The target was an FRG domain-containing protein from Bacillaceae.

Target sequence: MMKEKLQQWLLDRLSFSTMVYLPFTNDMRHNFEDAYDQLRKNQLERYNGPYPLYLLLHYLIVEKGCLVHGSNYANISMFEPRQQTLYNGKPVTAVFASSDGLWSLFFAVVNRLEYDGALKNLCIVTKNKRYYYFSLNRDWSGTLWREGTIYVLPSDSFVRGGAKAEWVSENPVSPVAKLAVKPEDFIFRNQVKRHDENEPHLRSLVKGLLYKE

Starting minibinder sequence: MKDIKKLEKELKEAKKIIEKENEKNKDPKFEEFMKRVKIYPNIEEKIGLLFNYLFGFDPKDYK

Predicted starting complex, target first:
Amino acid sequence: MMKEKLQQWLLDRLSFSTMVYLPFTNDMRHNFEDAYDQLRKNQLERYNGPYPLYLLLHYLIVEKGCLVHGSNYANISMFEPRQQTLYNGKPVTAVFASSDGLWSLFFAVVNRLEYDGALKNLCIVTKNKRYYYFSLNRDWSGTLWREGTIYVLPSDSFVRGGAKAEWVSENPVSPVAKLAVKPEDFIFRNQVKRHDENEPHLRSLVKGLLYKE
Amino acid sequence: MKDIKKLEKELKEAKKIIEKENEKNKDPKFEEFMKRVKIYPNIEEKIGLLFNYLFGFDPKDYK
């Protein structure tokens, strides 16, 4: 209770990227239902509706119970568990998915085919607001962003990972749909920080959130 | 852009609130936080310690 107020206080004082999701309008619901129906029938490769893509992803997550996974690779038919690290630092062997579309979009459009530095990231979900931190190696030069893919996953084999929006499955998972996405769909692209690759994650996080860069 | 001096003042106020609450609850994690924050003189390190205390995040560089 008091700890939650201090958490909110701290988050609101730092330079996080943020999102507040509003209730869907009837026009949005109609549009997103049509998109979902086309996605399930493999009749939609890219969302071309009048709303931002991240709102469609949020709709699929909260209204259809889906999870999402962003990747540069467009032809993944099965996600296999891999040795990775939970959000809280614990090692696991799992398939990772998210219940946050904007977090997943970062992984879809960051150019991992060329960029080889750390992907420092944070997604904190509170009752009324979401907070995001993204950071890339400040000394790396090249093409940071590219077109990518958001995979839509069934949620039934997933359990909560180390954070509210982090989900993990020890079993392989086949996607039920996928969407081609562009760097422009990741609306925080111009708010990504640039860290010193030799710094610990927490130090990079605090510097990025205290200072403009 | 963040006003560092304003943030430092607000942090001092937040720490007093936490200290008041801790006297009732005797949280060992808060006592460790307070010991550490006295050792580190700059705002970056104090905010990092507060962040770790509040969220339980102990980040490592993930490659």

All structures and effects on binding described here were computational predictions, not measurements.

## Step 1: K2I/K63Q

Binder K2 lay against target R13, L14 and S15 and hydrogen-bonded to the R13 backbone, while binder K63 had no steady contact. In silico, K2I/K63Q improved affinity over the starting design and became the incumbent. I2 packed against target L14 and L210, and Q63 only grazed target P200 and H201. Bridging two leucines plausibly suited isoleucine, although neither substitution was tested alone.

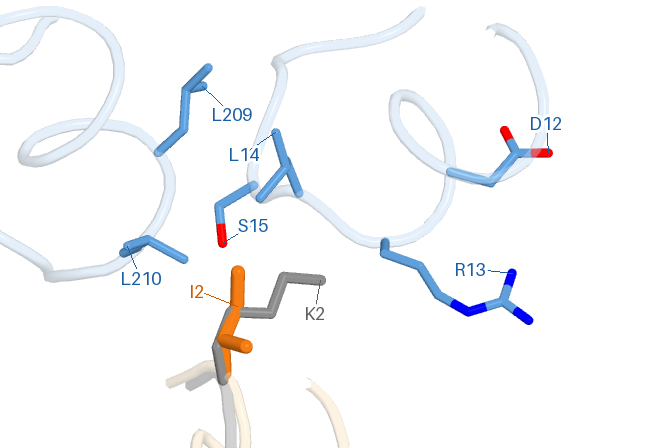
K2I beside target R13, L14, S15 and L210, with the old side chain gray, the new one orange and target residues blue. Only one of the repeated predictions is pictured each time, with dashes for its possible hydrogen bonds; the description keeps to bonds found in a majority of the models.

## Step 2: E10R/L50R

Binder E10 rested on target W9 and formed a salt bridge with R13, and binder L50 touched target L10. Incorporating E10R/L50R was predicted to reduce affinity sharply, and the pair was dropped. No reliable pose emerged. Repulsion from target R13, a charge against a hydrophobic surface, or both could have been responsible.

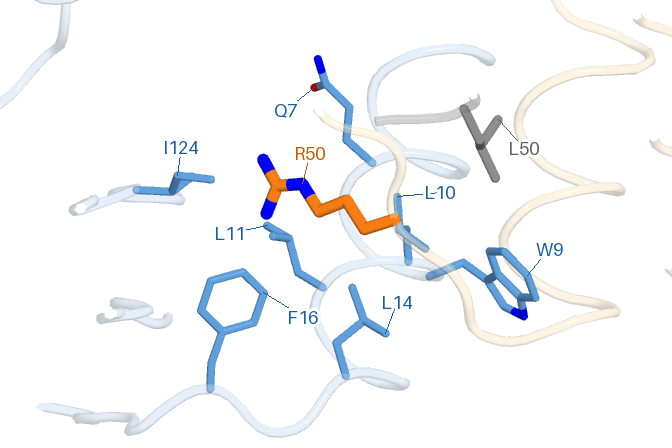
L50R overlaid on the earlier pose, near target W9, L10 and L14.

## Step 3: I47L/Y62F

Binder I47 contacted target L14 and V206, and Y62 leaned on target H201. With I47L/Y62F installed, the design was expected to be an inferior binder, so the incumbent stayed. The variant could not be placed with confidence, leaving it unclear whether the shifted branch or the missing hydroxyl mattered.

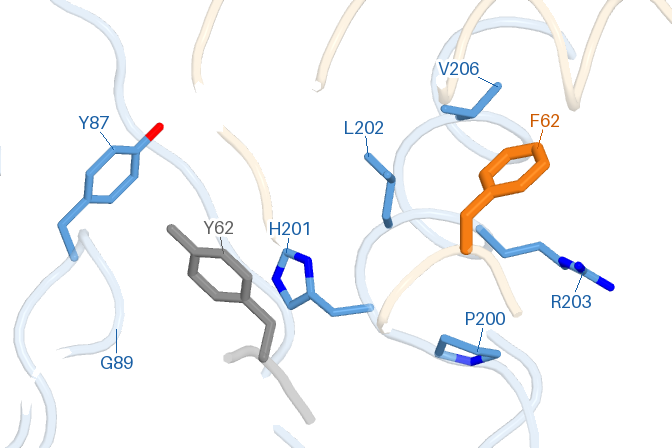
Y62F overlaid on the earlier pose, near target H201, L202 and R203.

## Step 4: F51I/D61H

Binder F51 sat among target L10, L14, F16, L122, I124 and L205, while D61 brushed target N88 and G89. With F51I/D61H, the modelled binder appeared to bind less tightly and was set aside. H61 met target T85 and G89, but I51 scarcely reached target L10, L14, L205 and V206. Isoleucine was probably too small for the hydrophobic pocket the ring had filled.

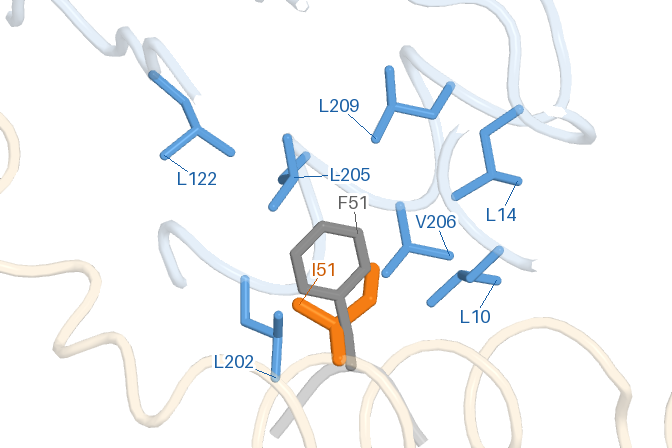
F51I among target L10, L14, L205 and V206.

## Step 5: G48A/N52I/D61E/Y62W

Binder G48 and N52 both skimmed target L202, with G48 also near target V206. Binder D61 brushed target N88 and G89, and Y62 rested on target H201. Computed affinity improved, and all four substitutions were carried forward. A48, I52, W62 and the unchanged binder F51 now packed around target L202, although F51 lost target L122. W62 also retained target H201, while E61 only grazed target G89. Enclosing the leucine in nonpolar side chains likely helped, but no single substitution could be credited.

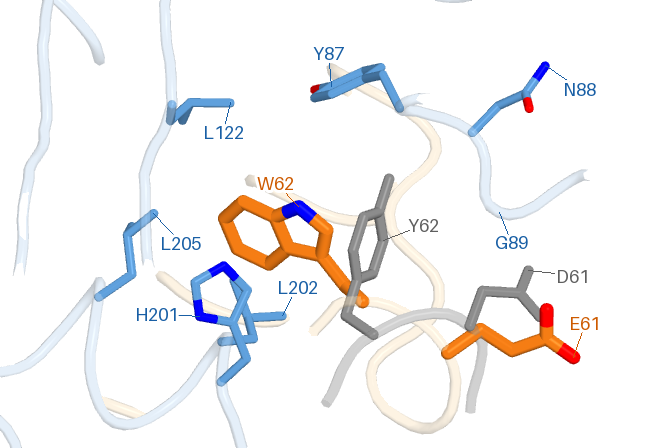
Y62W and D61E near target G89, H201 and L202.

## Step 6: I47V/Q63K

Binder I47 touched target V206, and Q63 had no stable partner. Incorporating I47V/Q63K was predicted to boost affinity, making this the incumbent. V47 contacted target V206 and L210, while K63 just reached target P200. Binder I43, E44 and F57 gained target L210, V206 and L205, respectively, whereas binder I4, I18 and L54 lost packing against target Y211, L6 and L10. The smaller valine may have let the binder's third helix settle against the target's C-terminal helix.

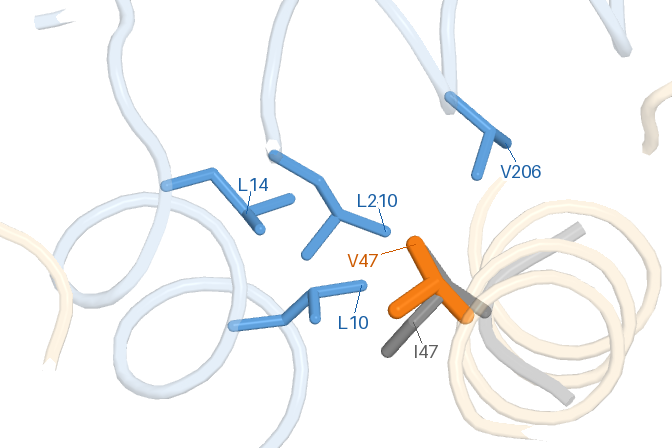
I47V beside target L14, V206 and L210.

## Step 7: E10N/A14E/E44A/L54N

Binder E10 and A14 lay on target W9, with E10 also paired to target R13. Binder E44 contacted target V206 and K207 and hydrogen-bonded to Y211. Binder L54 touched target K3, L6 and Q7, with a backbone hydrogen bond to the last. With these four substitutions installed, the design was modelled as a far inferior binder and was discarded. It had no dependable pose. Losing nonpolar packing and polar pairings together probably hurt, but the individual costs could not be separated.

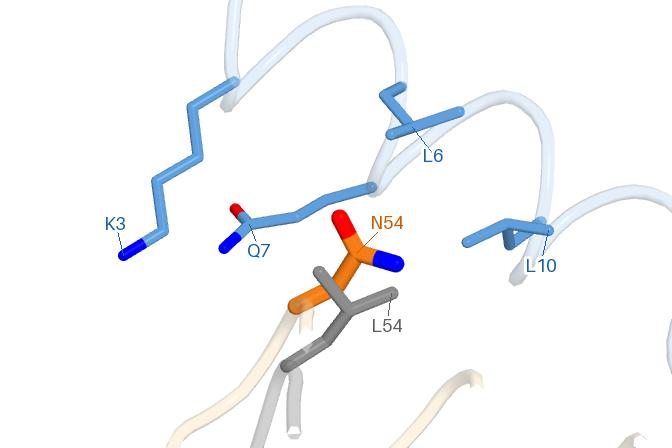
L54N near target K3, L6, Q7 and L10.

## Step 8: L11I/I18R

In the binder's first helix, L11 packed against target W9 and I18 lightly touched target L6. With L11I/I18R, the binder appeared in the prediction to bind far less tightly, and the incumbent held. Its placement was uncertain. A long, charged arginine near target L6 seemed a likelier cause than the exchange of leucine for its isomer.

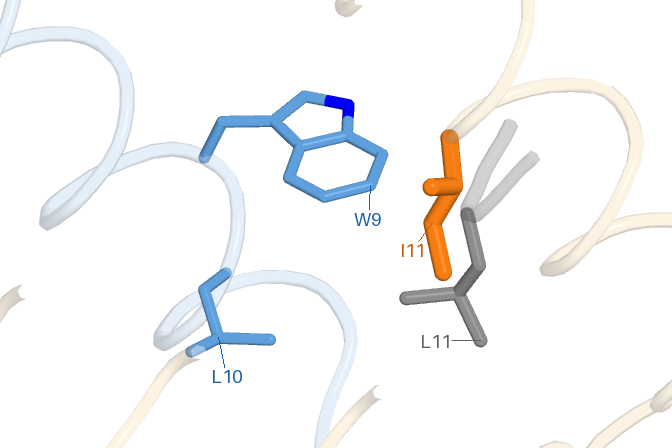
Binder substitution L11I beside target W9 and L10.

## Step 9: I17M/L54V

Binder I17 contacted target M1, and L54 lay across target K3, L6 and Q7. In silico, the I17M/L54V variant's affinity declined steeply, and it was not kept. M17 met target M2. V54 retained target L6 and Q7, including the backbone hydrogen bond, but lost K3. Elsewhere, binder I18 gained target L6, while binder A48 and E61 stopped packing against target L202. Valine's shorter reach and weaker helix preference may have disturbed the third helix, though M17 could also have contributed.

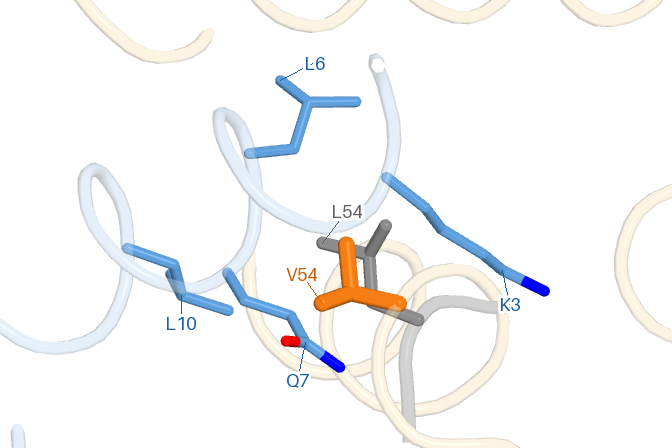
L54V near target K3, L6, Q7 and L10.

## Step 10: E10G/L11I

Binder E10 and L11 both rested on target W9, and E10 formed the salt bridge to target R13. Incorporating E10G/L11I was predicted to raise affinity, and both substitutions entered the incumbent. G10 and I11 only skimmed target W9, while binder L7 lost target R13 and A14 lost target W9. These thinner contacts did not explain the gain. The tolerance of L11I here did, however, point toward I18R as the problem in step 8.

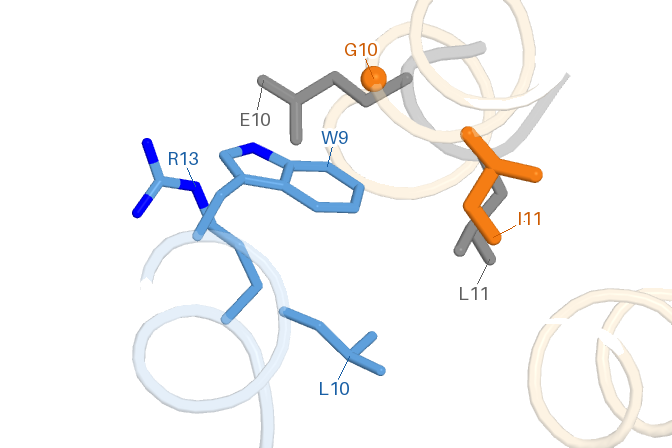
E10G/L11I beside target W9, L10 and R13.

## Step 11: I17E/I18R

Binder I17 covered target M2 and L6, and I18 also touched that leucine. With I17E/I18R installed, the design was expected to be a much poorer binder and was rejected. E17 formed a salt bridge with target K5, and R18 lay against target M2. Binder L54 gained target K3, but F51 lost target L10. The new ion pair apparently could not replace hydrophobic cover on the target's N-terminal helix.

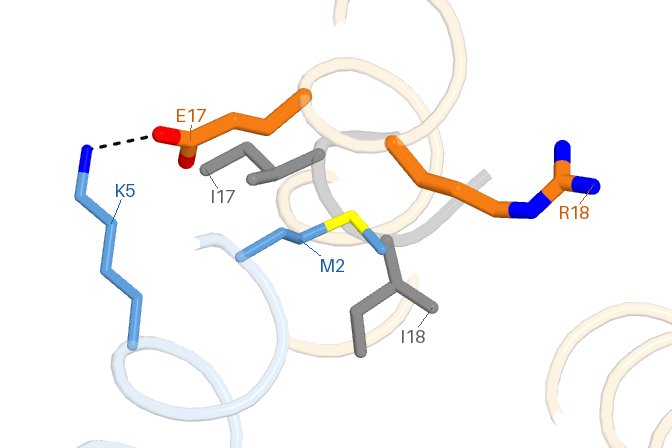
I17E/I18R near target M2 and K5, with the old binder overlaid on the new pose.

## Step 12: G10E/K26P

Binder G10 made only glancing contact with target W9, and K26 sat in a binder loop with no steady target contact. With G10E/K26P, the modelled binder appeared to bind about as tightly, so the incumbent was retained. E10 regained the salt bridge to target R13 and hydrogen-bonded to target W9, while P26 stayed unengaged. Binder A14 and L50 gained target W9 as binder L7 lost it. The salt bridge seemed to add little, perhaps because of competition from water, unless the proline masked a benefit.

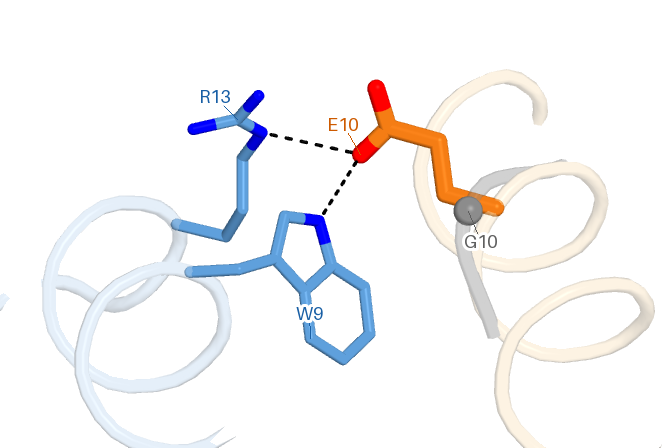
G10E beside target W9 and R13.

## Step 13: Y53S/K60S

Binder Y53 grazed target K3, and K60 had no persistent contact. Computed affinity for Y53S/K60S fell far below the incumbent's, and the pair was dropped. No trustworthy pose was found, and the sparse original contacts did not account for the loss. The tyrosine may have supported the binder's own fold.

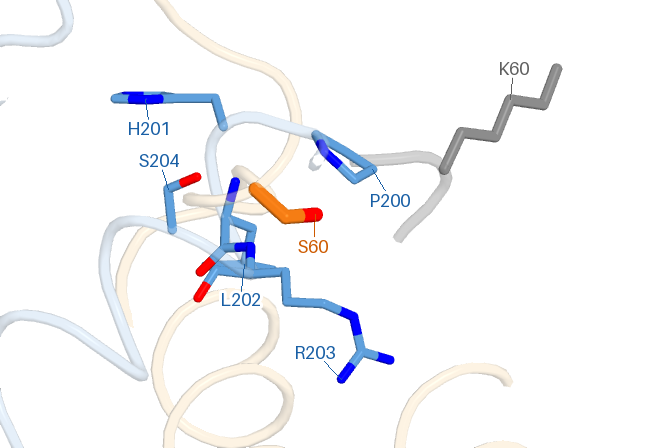
K60S overlaid on the earlier pose, near target P200, H201 and R203.

## Step 14: I18R/K63Q

Binder I18 packed against target L6, and K63 brushed target P200 and R203. Incorporating I18R/K63Q was predicted to reduce affinity greatly, leaving the incumbent in place. Q63 kept the same light contacts, but R18 found no steady partner. Binder I17 also lost target M2 and L6, and L7 lost target W9, suggesting that arginine loosened the first helix's hold.

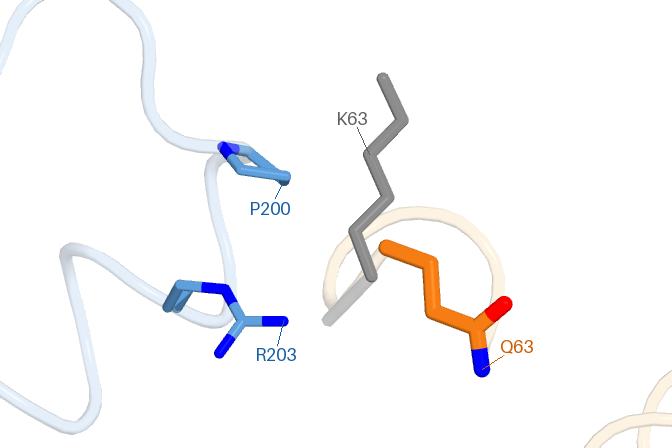
K63Q near target P200 and R203.

## Step 15: I17E/K63Q

Binder I17 lay on target M2 and L6, with K63 at the fringe near target P200 and R203. With I17E/K63Q installed, the design was modelled as an inferior binder and was not adopted. E17 traded the packing for a hydrogen bond to the backbone of target M1, while contacts at binder position 63 were unchanged. Since step 14 shared K63Q, glutamate at 17 seemed less costly than arginine at 18.

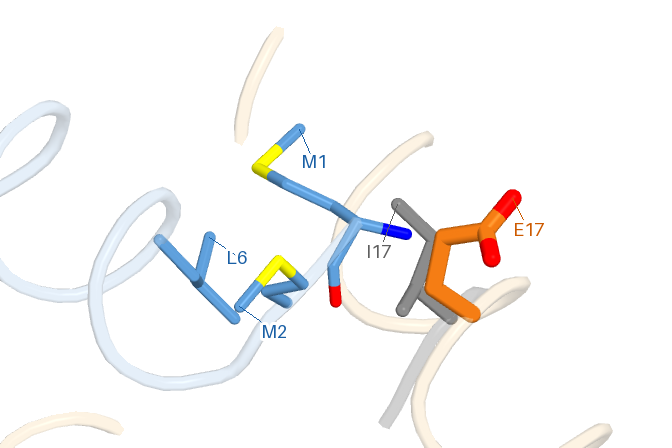
I17E beside target M1, M2 and L6.

## Step 16: K46I/K60E/W62F/K63L

Binder K46 and K60 had no steady contacts, and K63 skimmed target P200 and R203. Binder W62 spanned target L202, R203 and V206. With these four substitutions, the binder appeared in silico to bind much less tightly and was discarded. F62 kept target L202 and the backbone hydrogen bond to R203 but lost V206. I46 remained unengaged, E60 and L63 made only faint contacts, and binder I17 lost target L6. The smaller ring may have mattered, as may the charge shift from replacing three lysines.

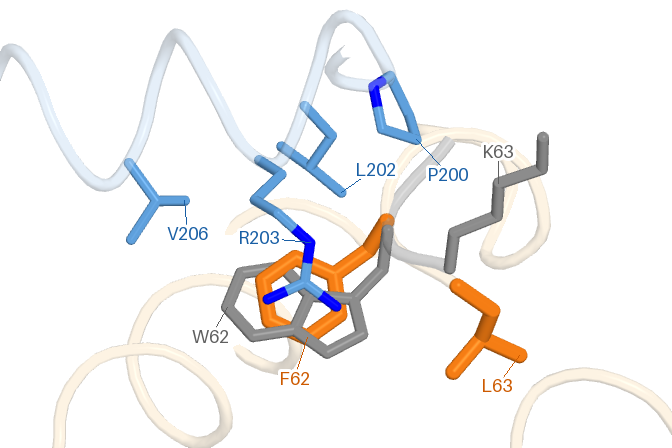
W62F and K63L near target P200, L202, R203 and V206.

## Step 17: I4L/I18R

Binder I4 just reached target L210, and I18 sat on target L6. The I4L/I18R variant's computed affinity declined sharply, so the incumbent stood. L4 had no stable contact, and R18 shifted to target M2, which binder I17 lost. Binder I2 also came away from target L14 and L210. Every variant carrying I18R had fared far worse, which implicated the arginine even though it was never tested alone.

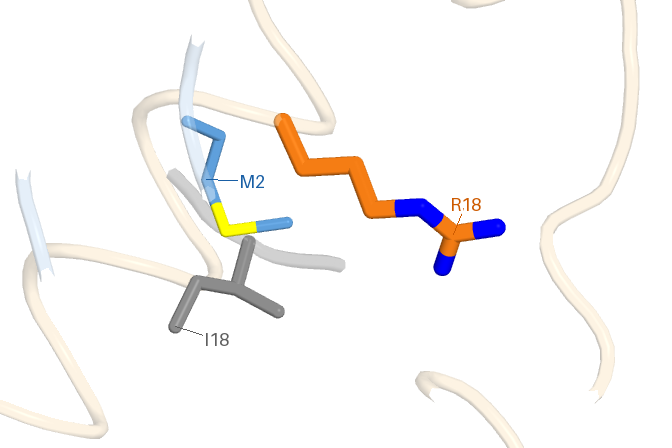
I18R near target M2, with the old binder overlaid on the new pose.

## Step 18: F51H/K63R

Binder F51 was surrounded by target L10, L14, F16, L202, L205 and L209, while K63 grazed target P200 and R203. Incorporating F51H/K63R was predicted to reduce affinity severely, and neither substitution was kept. The variant could not be positioned reliably. Burying polar histidine in a nonpolar pocket was a more plausible cause than the conservative change at the terminus.

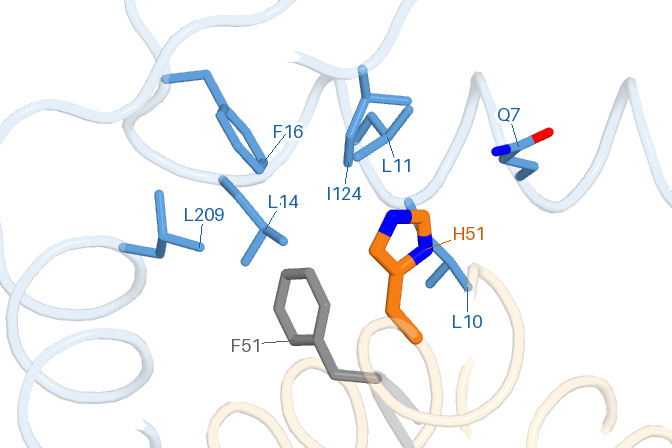
F51H among target L10, L14, F16 and L209.

## The final design and what the predictions favored

The best design was the incumbent from step 10, which carried K2I/E10G/L11I/I47V/G48A/N52I/D61E/Y62W. It was predicted to bind far better than the start, with a confidently modelled interface.

Final sequence: MIDIKKLEKGIKEAKKIIEKENEKNKDPKFEEFMKRVKIYPNIEEKVALLFIYLFGFDPKEWK

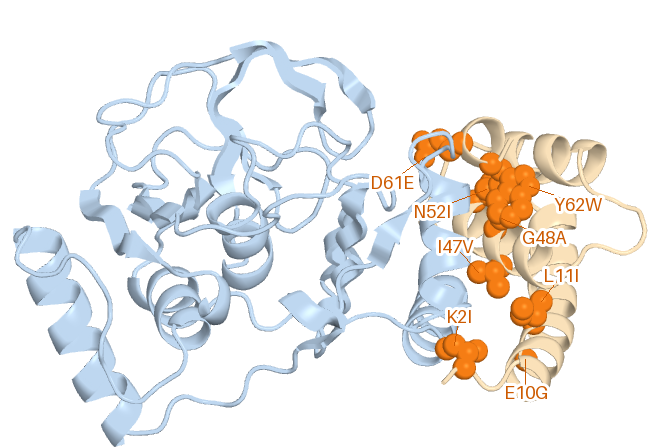
The final complex, with the target pale blue, the binder pale orange and side chains that differ from the start as orange spheres.

The predictions favored a largely hydrophobic face spanning the target's N- and C-terminal helices. At its center was phenylalanine at binder position 51, flanked by leucines at 50 and 54 against target L10, L6 and Q7. Binder A48, I52 and a large aromatic at 62 enclosed target L202, a compact valine at 47 met target V206 and L210, and isoleucine at 2 bridged target L14 and L210. Isoleucines at binder 17 and 18 covered target M2 and L6. Binder I43, F55 and F57 added packing but were never varied, and E44, hydrogen-bonded to target Y211, was changed only alongside other residues.

The predictions disfavored variants with charge at binder 17, 18 or 50, or with smaller or more polar side chains at 51 and 54. Both variants with phenylalanine at 62 also lost ground, as did Y53S/K60S, while the salt bridge to target R13 appeared dispensable. Because substitutions always came in groups, these preferences remained inferences, but together they favored preserving nonpolar packing over trading it for polar contacts.